The target is a Roadblock/LAMTOR2 domain-containing protein.

Target sequence: MWVTIAQQKLRSLMEDVMIGCGRWIEAIIIVSKDGSPMAYSANIDLEPDYVAAATSSIAGVTSSVLELLDSRGFDGIDIRLKEDRYLLLRSYESHYVVALTKPTPQLRFVNLALDACLSSGNEDV

Starting minibinder sequence: MSRKEYFIKQLKKLKAEAESAIKLFGKKNPGISEEKVERALKKLKKNEEKVLKTAEKIPDDDDDEN

The predicted pose of the binder on its target:
């Protein structure tokens, strides 16, 4: 059995997020920039392949538009959904971390937990 | 049309609409350099082609119902 160190790092990151704020999270997916799901955990029935492709596409369009604004890119994209749920996308190295919240989450706490986990995971060269 | 085919059609539509919007923005805003528009279009093409290639590999939502 052989698993890359990078894949183990991504799974550990996902687990840390779920420990920190999982009570408000229905799903979390780590997505490569080509739209592949690299790791996921969900309390609902979802299609990680489709979600990964869709969110990566949204991120790619956003990045392209930001070229017109001379932006250095984005740290995240927050989409407020119906029923006061959120789809939170965060840029992380060569990946995206995508979280789907439950209704009416403690969003400040979710964001603090995400920021803490993503900062810890970004200490490599 | 299968779910996969419909999904891929929607991704292609998103790419096409984004491309048109970027080109229109450049035409309507002469202060925006042609180089900047081309960089935006190149980035769009690169990102979306990768995602579309990945989406084609998604298993069809075929019935395992035997």
């Amino acid at each position: 059995m052989w698993v890359t160190i990078a894949q183990q790092k991504l799974r550990s990151l996902m687990e840390d997020v779920m420990i920190g704020c999982g009570r408000w999270i229905e799903a979390i997916i780590i997505v490569s920039k080509d739209g592949s799901p690299m790791a996921y955990s969900a309390n609902i029935d979802l299609e990680p392949d489709y979600v990964a492709a869709a969110t990566s596409s949204i991120a790619g369009v956003t990045s392209s538009v930001l070229e017109l604004l001379d932006s250095r890119g984005f740290d995240g994209i927050d989409i407020r959904l119906k029923e006061d749920r959120y789809l939170l996308l965060r840029s992380y190295e060569s990946h995206y971390v995508v979280a789907l919240t439950k209704p009416t989450p403690q969003l400040r706490f979710v964001n603090l937990a995400l920021d803490a986990c993503l900062s810890s995971g970004n200490e490599d060269v | 049309m299968s779910r996969k085919e419909y999904f891929i059609k929607q991704l292609k539509k998103l790419k096409a609409e984004a491309e048109s919007a970027i080109k229109l923005f450049g035409k309507k805003n002469p202060g925006i350099s042609e180089e900047k528009v081309e960089r935006a279009l190149k980035k769009l093409k690169k990102n979306e082609e990768k995602v579309l290639k990945t989406a084609e590999k998604i298993p069809d939502d075929d019935d395992d119902e035997n």

All structures and changes in binding described here come from computation, and none has been confirmed by measurement.

Problem: Is K43->F, in the binder's second helix, tolerated without loss of predicted affinity?

Solution: No, predicted affinity falls sharply, and the starting design remains the current lead. Lysine lies against target S63, S64 and E67, forming a salt bridge with E67. Phenylalanine keeps only the serine contacts, and binder E48 also loses its hydrogen bond to target S57. The starting interface may have too little other support to absorb these losses.

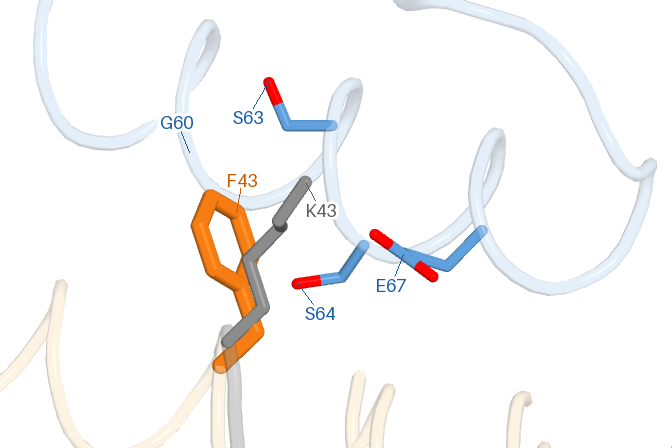
K43->F beside target G60, S63, S64 and E67, with the old side chain gray, the new one orange and target residues blue. Here and below, any dashes link polar atoms that lie close in one sampled model; the text counts only contacts that most of the models share.

Problem: Can N47->W, in the second helix, be regarded as beneficial for engagement of the target?

Solution: Yes, it is predicted to be beneficial, and this mutant becomes the current lead. Asparagine touches only target G60. Tryptophan also reaches target K33, A59, S63 and Y96, and hydrogen-bonds to S56 and to the backbones of K33 and S56. Because glycine has no side chain, the surface around G60 probably leaves room for a broad ring.

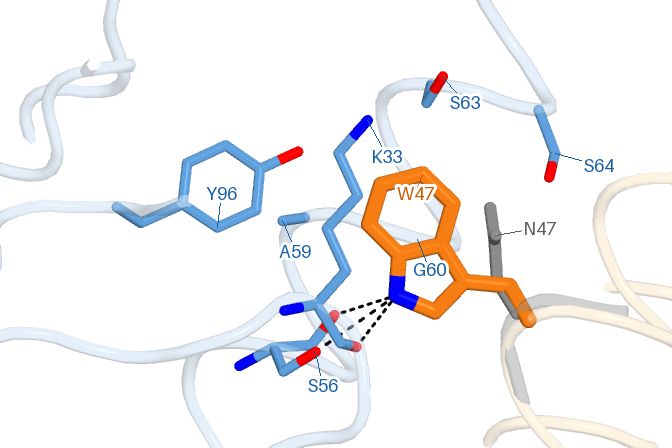
N47->W among target K33, S56, A59, G60, S63 and Y96.

Problem: What's the verdict on K50->M/I58->M?

Solution: Unfavourable, with much weaker predicted binding. In the current lead, binder K50 in the second helix meets target D34, and I58 in the following loop rests on target D49 and Y50. The mutant cannot be placed reliably on the target, so there are no new contacts to explain the loss or assign it to either replacement.

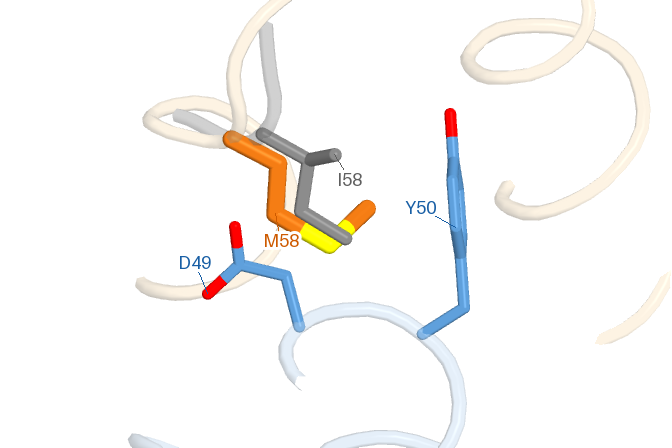
I58->M, shown with target D49 and Y50.

Problem: Is W47->N/K50->M tolerated without loss of predicted affinity?

Solution: No, predicted affinity drops. Binder M50 touches target D34 as lysine does, but N47 retreats to target G60 alone, giving up the ring's wider contacts and hydrogen bonds. Binder E48 also loses its hydrogen bonds to target S57 and V61. The contacts point toward the missing ring, although the two replacements are not separated here.

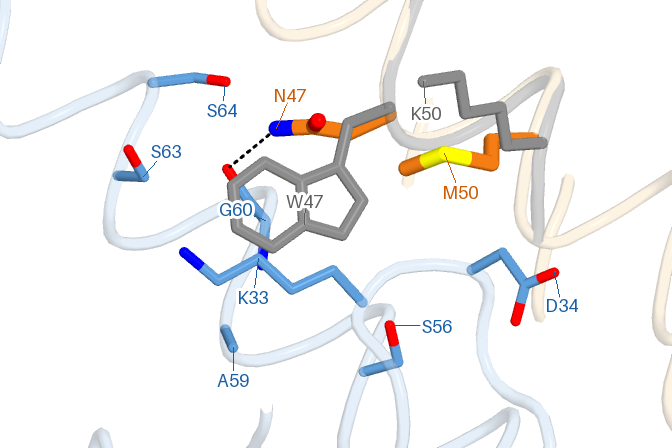
W47->N/K50->M near target K33, D34, S56, A59 and G60.

Problem: Can K15->Y/K50->M be regarded as beneficial for engagement of the target?

Solution: Yes, the pair improves modelled binding, and both replacements join W47 in the current lead. In the first helix, binder K15 has no lasting contact, whereas tyrosine lies against target S57 and V61 and hydrogen-bonds to S57. Binder M50 touches target K33 as well as D34. Meanwhile, binder E48 lets go of target S57, and W47 of target S63. Tyrosine's ring and hydroxyl plausibly suit a valine beside a serine, and methionine may sit more easily than lysine near the positive K33, but the credit belongs to the pair.

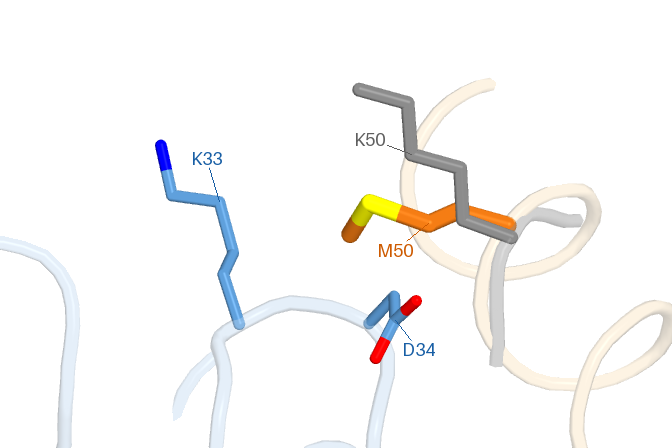
K50->M beside target K33 and D34.

Problem: What's the verdict on L24->E/K36->Q?

Solution: Neutral. Predicted binding is about the same, so the current lead stays. Binder position 24, in the first helix, has no persistent target contact with either side chain. In the second helix, K36 touches target E67 and L68 and forms a salt bridge with D70, while glutamine hydrogen-bonds to D70 and the L68 backbone. Binder R39 gains a salt bridge to D70 and binder I32 reaches L68, which may help offset what is lost.

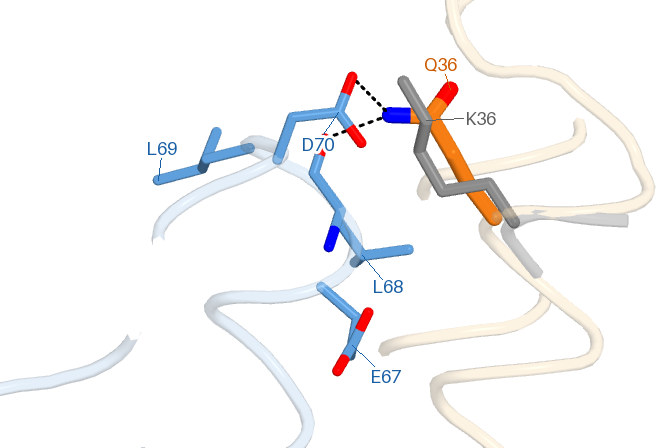
K36->Q with target E67, L68, L69 and D70.

Problem: Is K43->F/L44->N, in the second helix, tolerated without loss of predicted affinity?

Solution: Yes, it is tolerated with computed affinity essentially unchanged, though it is not carried forward. Binder F43 still touches target S63 and S64 but loses lysine's salt bridge to E67 and hydrogen bond to S63. Binder N44 gives up leucine's contact with target V61 while still touching and hydrogen-bonding to S64. Elsewhere, binder L14 gains target S57 and W47 loses target A59. Either N44 or the improved surrounding interface could be cushioning the loss of lysine.

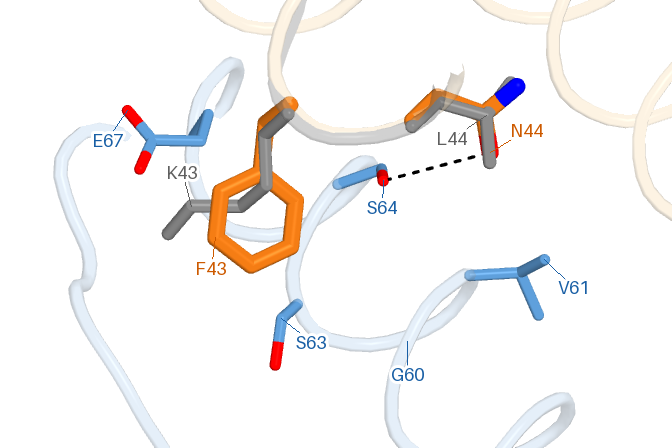
K43->F/L44->N facing target G60, V61, S63, S64 and E67.

Problem: Can K43->F/D61->P be regarded as beneficial for engagement of the target?

Solution: No, it is predicted to be inconsequential, and the current lead stands. Binder F43 lies against target G60, S63 and S64 without the E67 salt bridge, and W47 again loses target A59. In the binder's tail, proline removes a faint contact with target Y50. Since binder L44 is intact, tolerance of F43 does not require N44.

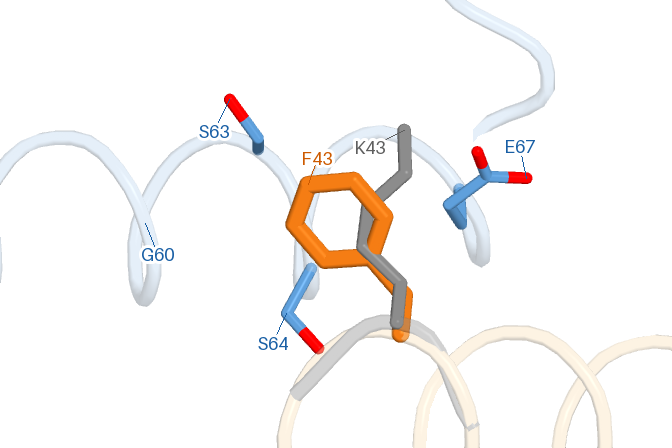
K43->F against target G60, S63, S64 and E67.

Problem: What's the verdict on F25->L/D64->R?

Solution: Neutral. Modelled binding hardly moves, and neither replacement is kept. At binder position 25, in the first helix, leucine preserves phenylalanine's hydrophobic contact with target L68. Binder position 64, in the tail, makes no stable contact before or after, which may be why reversing its charge is accepted.

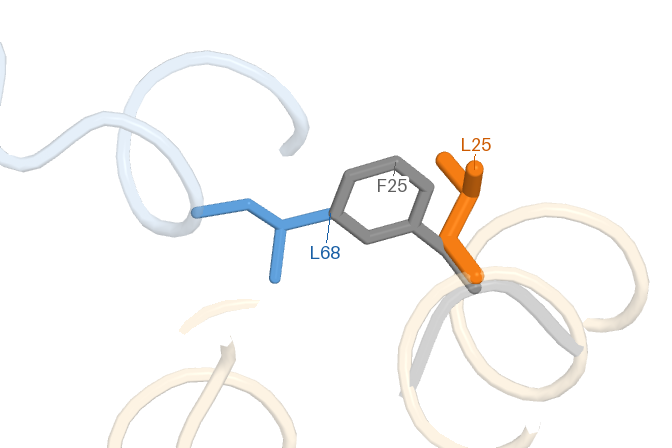
F25->L next to target L68.

Problem: Is A18->G, in the first helix, tolerated without loss of predicted affinity?

Solution: Yes, predicted affinity holds about level, leaving the current lead in place. Alanine's methyl group rests on target V61, which glycine only grazes, while binder L14 gains a contact with target S57. The methyl group seems either to contribute little or to be compensated.

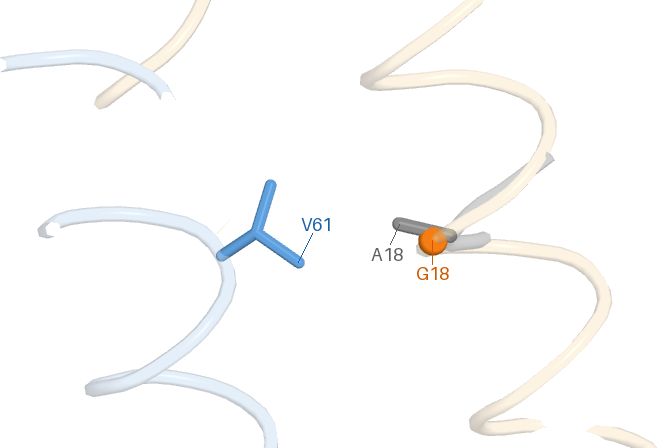
A18->G opposite target V61.

Problem: Can D61->P alone be regarded as beneficial for engagement of the target?

Solution: No, its computed effect is negligible, and it is not adopted. The binder's tail loses only its glancing contact with target Y50. This suggests that proline hides no large penalty in K43->F/D61->P, and that the current lead depends less on K43 than the starting design does.

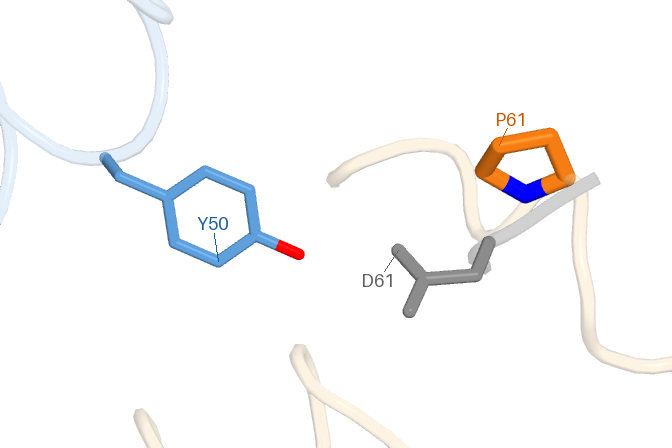
D61->P, shown with target Y50.

Problem: What's the verdict on V51->F, in the second helix?

Solution: Unfavourable, with far weaker binding predicted. Valine sits against target A53, whereas phenylalanine meets target D34, G35, S56 and S57. Binder W47 loses its contact with target K33 and its hydrogen bond to the S56 backbone, and binder Y15 shifts its hydrogen bond to the backbone of target S57. The bulky ring probably crowds its neighbours, so touching more residues need not mean fitting better.

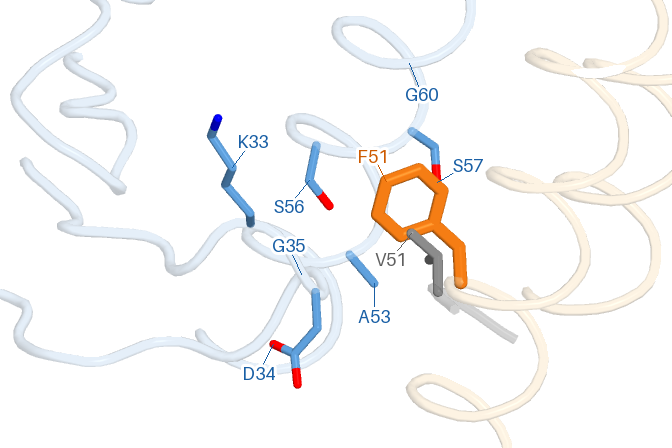
V51->F among target K33, D34, G35, A53, S56 and S57.

Problem: Is W47->H tolerated without loss of predicted affinity?

Solution: Yes, expected affinity is about unchanged, and the current lead keeps tryptophan. Histidine gives up target K33, A59 and Y96 but retains the G60 contact and the hydrogen bonds to the side chain and backbone of S56. Asparagine makes neither bond, so a ring that covers G60 and bonds to S56 may matter more than sheer size.

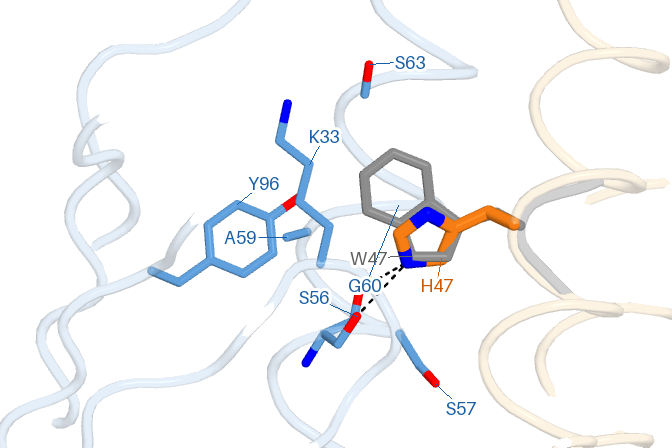
W47->H near target K33, S56, A59, G60 and Y96.

Problem: Can A40->L/I58->K be regarded as beneficial for engagement of the target?

Solution: No, it is predicted to be strongly detrimental. In the current lead, binder A40 in the second helix touches target L68, and I58 covers target D49 and Y50. No trustworthy arrangement emerges for the mutant, so crowding by leucine or lost hydrophobic contact at position 58 remains conjecture. Both mutants that replace I58 fare badly, but each carries a second replacement.

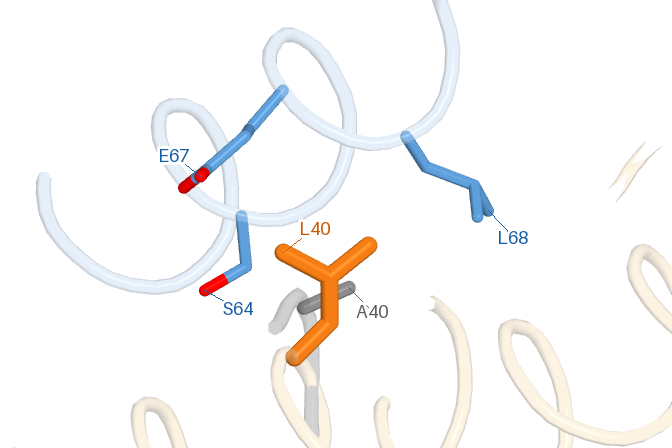
A40->L, shown with target S64, E67 and L68.

Problem: What's the verdict on F25->L alone?

Solution: Neutral. Predicted binding is much the same, and the current lead retains F25. Leucine again meets target L68, now joined by binder I32. This hydrophobic contact apparently does not need an aromatic ring.

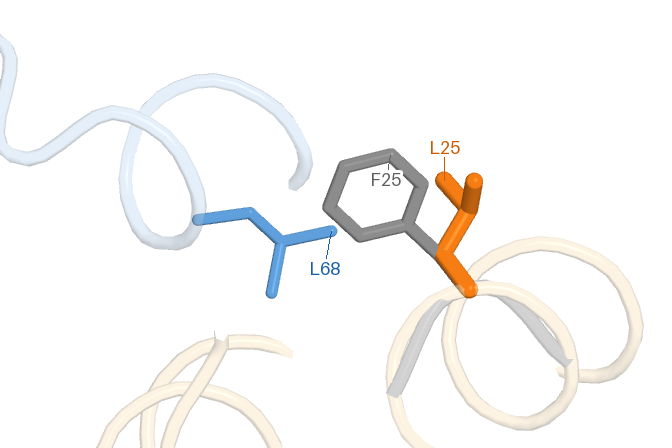
F25->L beside target L68.

Problem: Is R3->E/Y15->H, in the first helix, tolerated without loss of predicted affinity?

Solution: No, much of the predicted affinity is lost. Binder R3 forms a salt bridge with target E47, whereas glutamate shares E47's charge and touches target Y50 instead. Binder H15 still meets target S57 but lacks tyrosine's hydrogen bond and its contact with target V61. Binder T54 also loses target S36, and new contacts from binder I22, I32 and V51 do not rescue the mutant. Either replacement, or both, could be responsible.

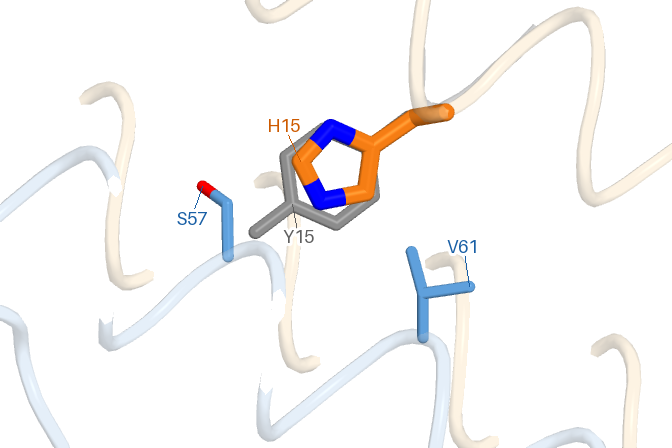
Y15->H with target S57 and V61.

The best design overall carries K15->Y/N47->W/K50->M. It is predicted to bind far better than the starting design, and its interface is modelled with confidence.

Final sequence: MSRKEYFIKQLKKLYAEAESAIKLFGKKNPGISEEKVERALKKLKKWEEMVLKTAEKIPDDDDDEN

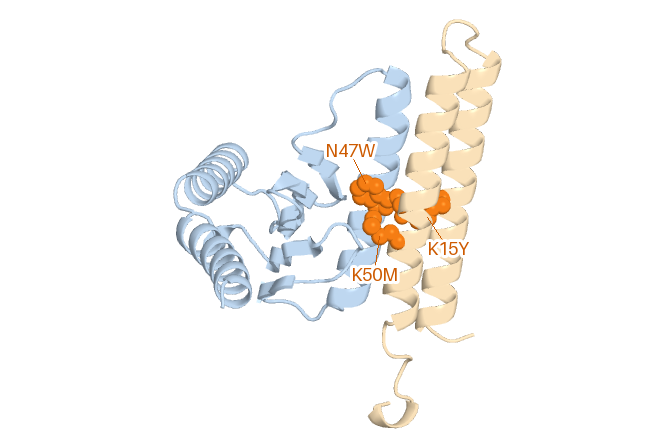
The whole final complex, with the target pale blue, the binder pale orange and the side chains from K15->Y/N47->W/K50->M as orange spheres.

Against this target, the predictions favor a hydrogen-bonding ring at binder position 47, tryptophan or histidine, that covers target G60 and bonds to S56. They also favor binder Y15 and M50 as a pair, with tyrosine on target S57 and V61 and methionine on target K33 and D34. Binder position 51, over target A53, does much better with compact valine than with phenylalanine.

Around this centre, the best design keeps binder F7 and I58 against target Y50, and binder I22, F25 and A40 against target L68, with leucine serving about equally at position 25. Its positive side chains meet the target's acids: R3 pairs with E47, R39 and K43 with E67, and K36 with D70. The replacements tried at binder positions 18, 24, 36, 44, 61 and 64 appear in mutants with little predicted change. The predictions argue against bulk at position 51, and against K43->F in the otherwise unimproved interface. On the less certain evidence of paired replacements, they also discourage replacing I58, enlarging A40, or giving up R3 and Y15 together.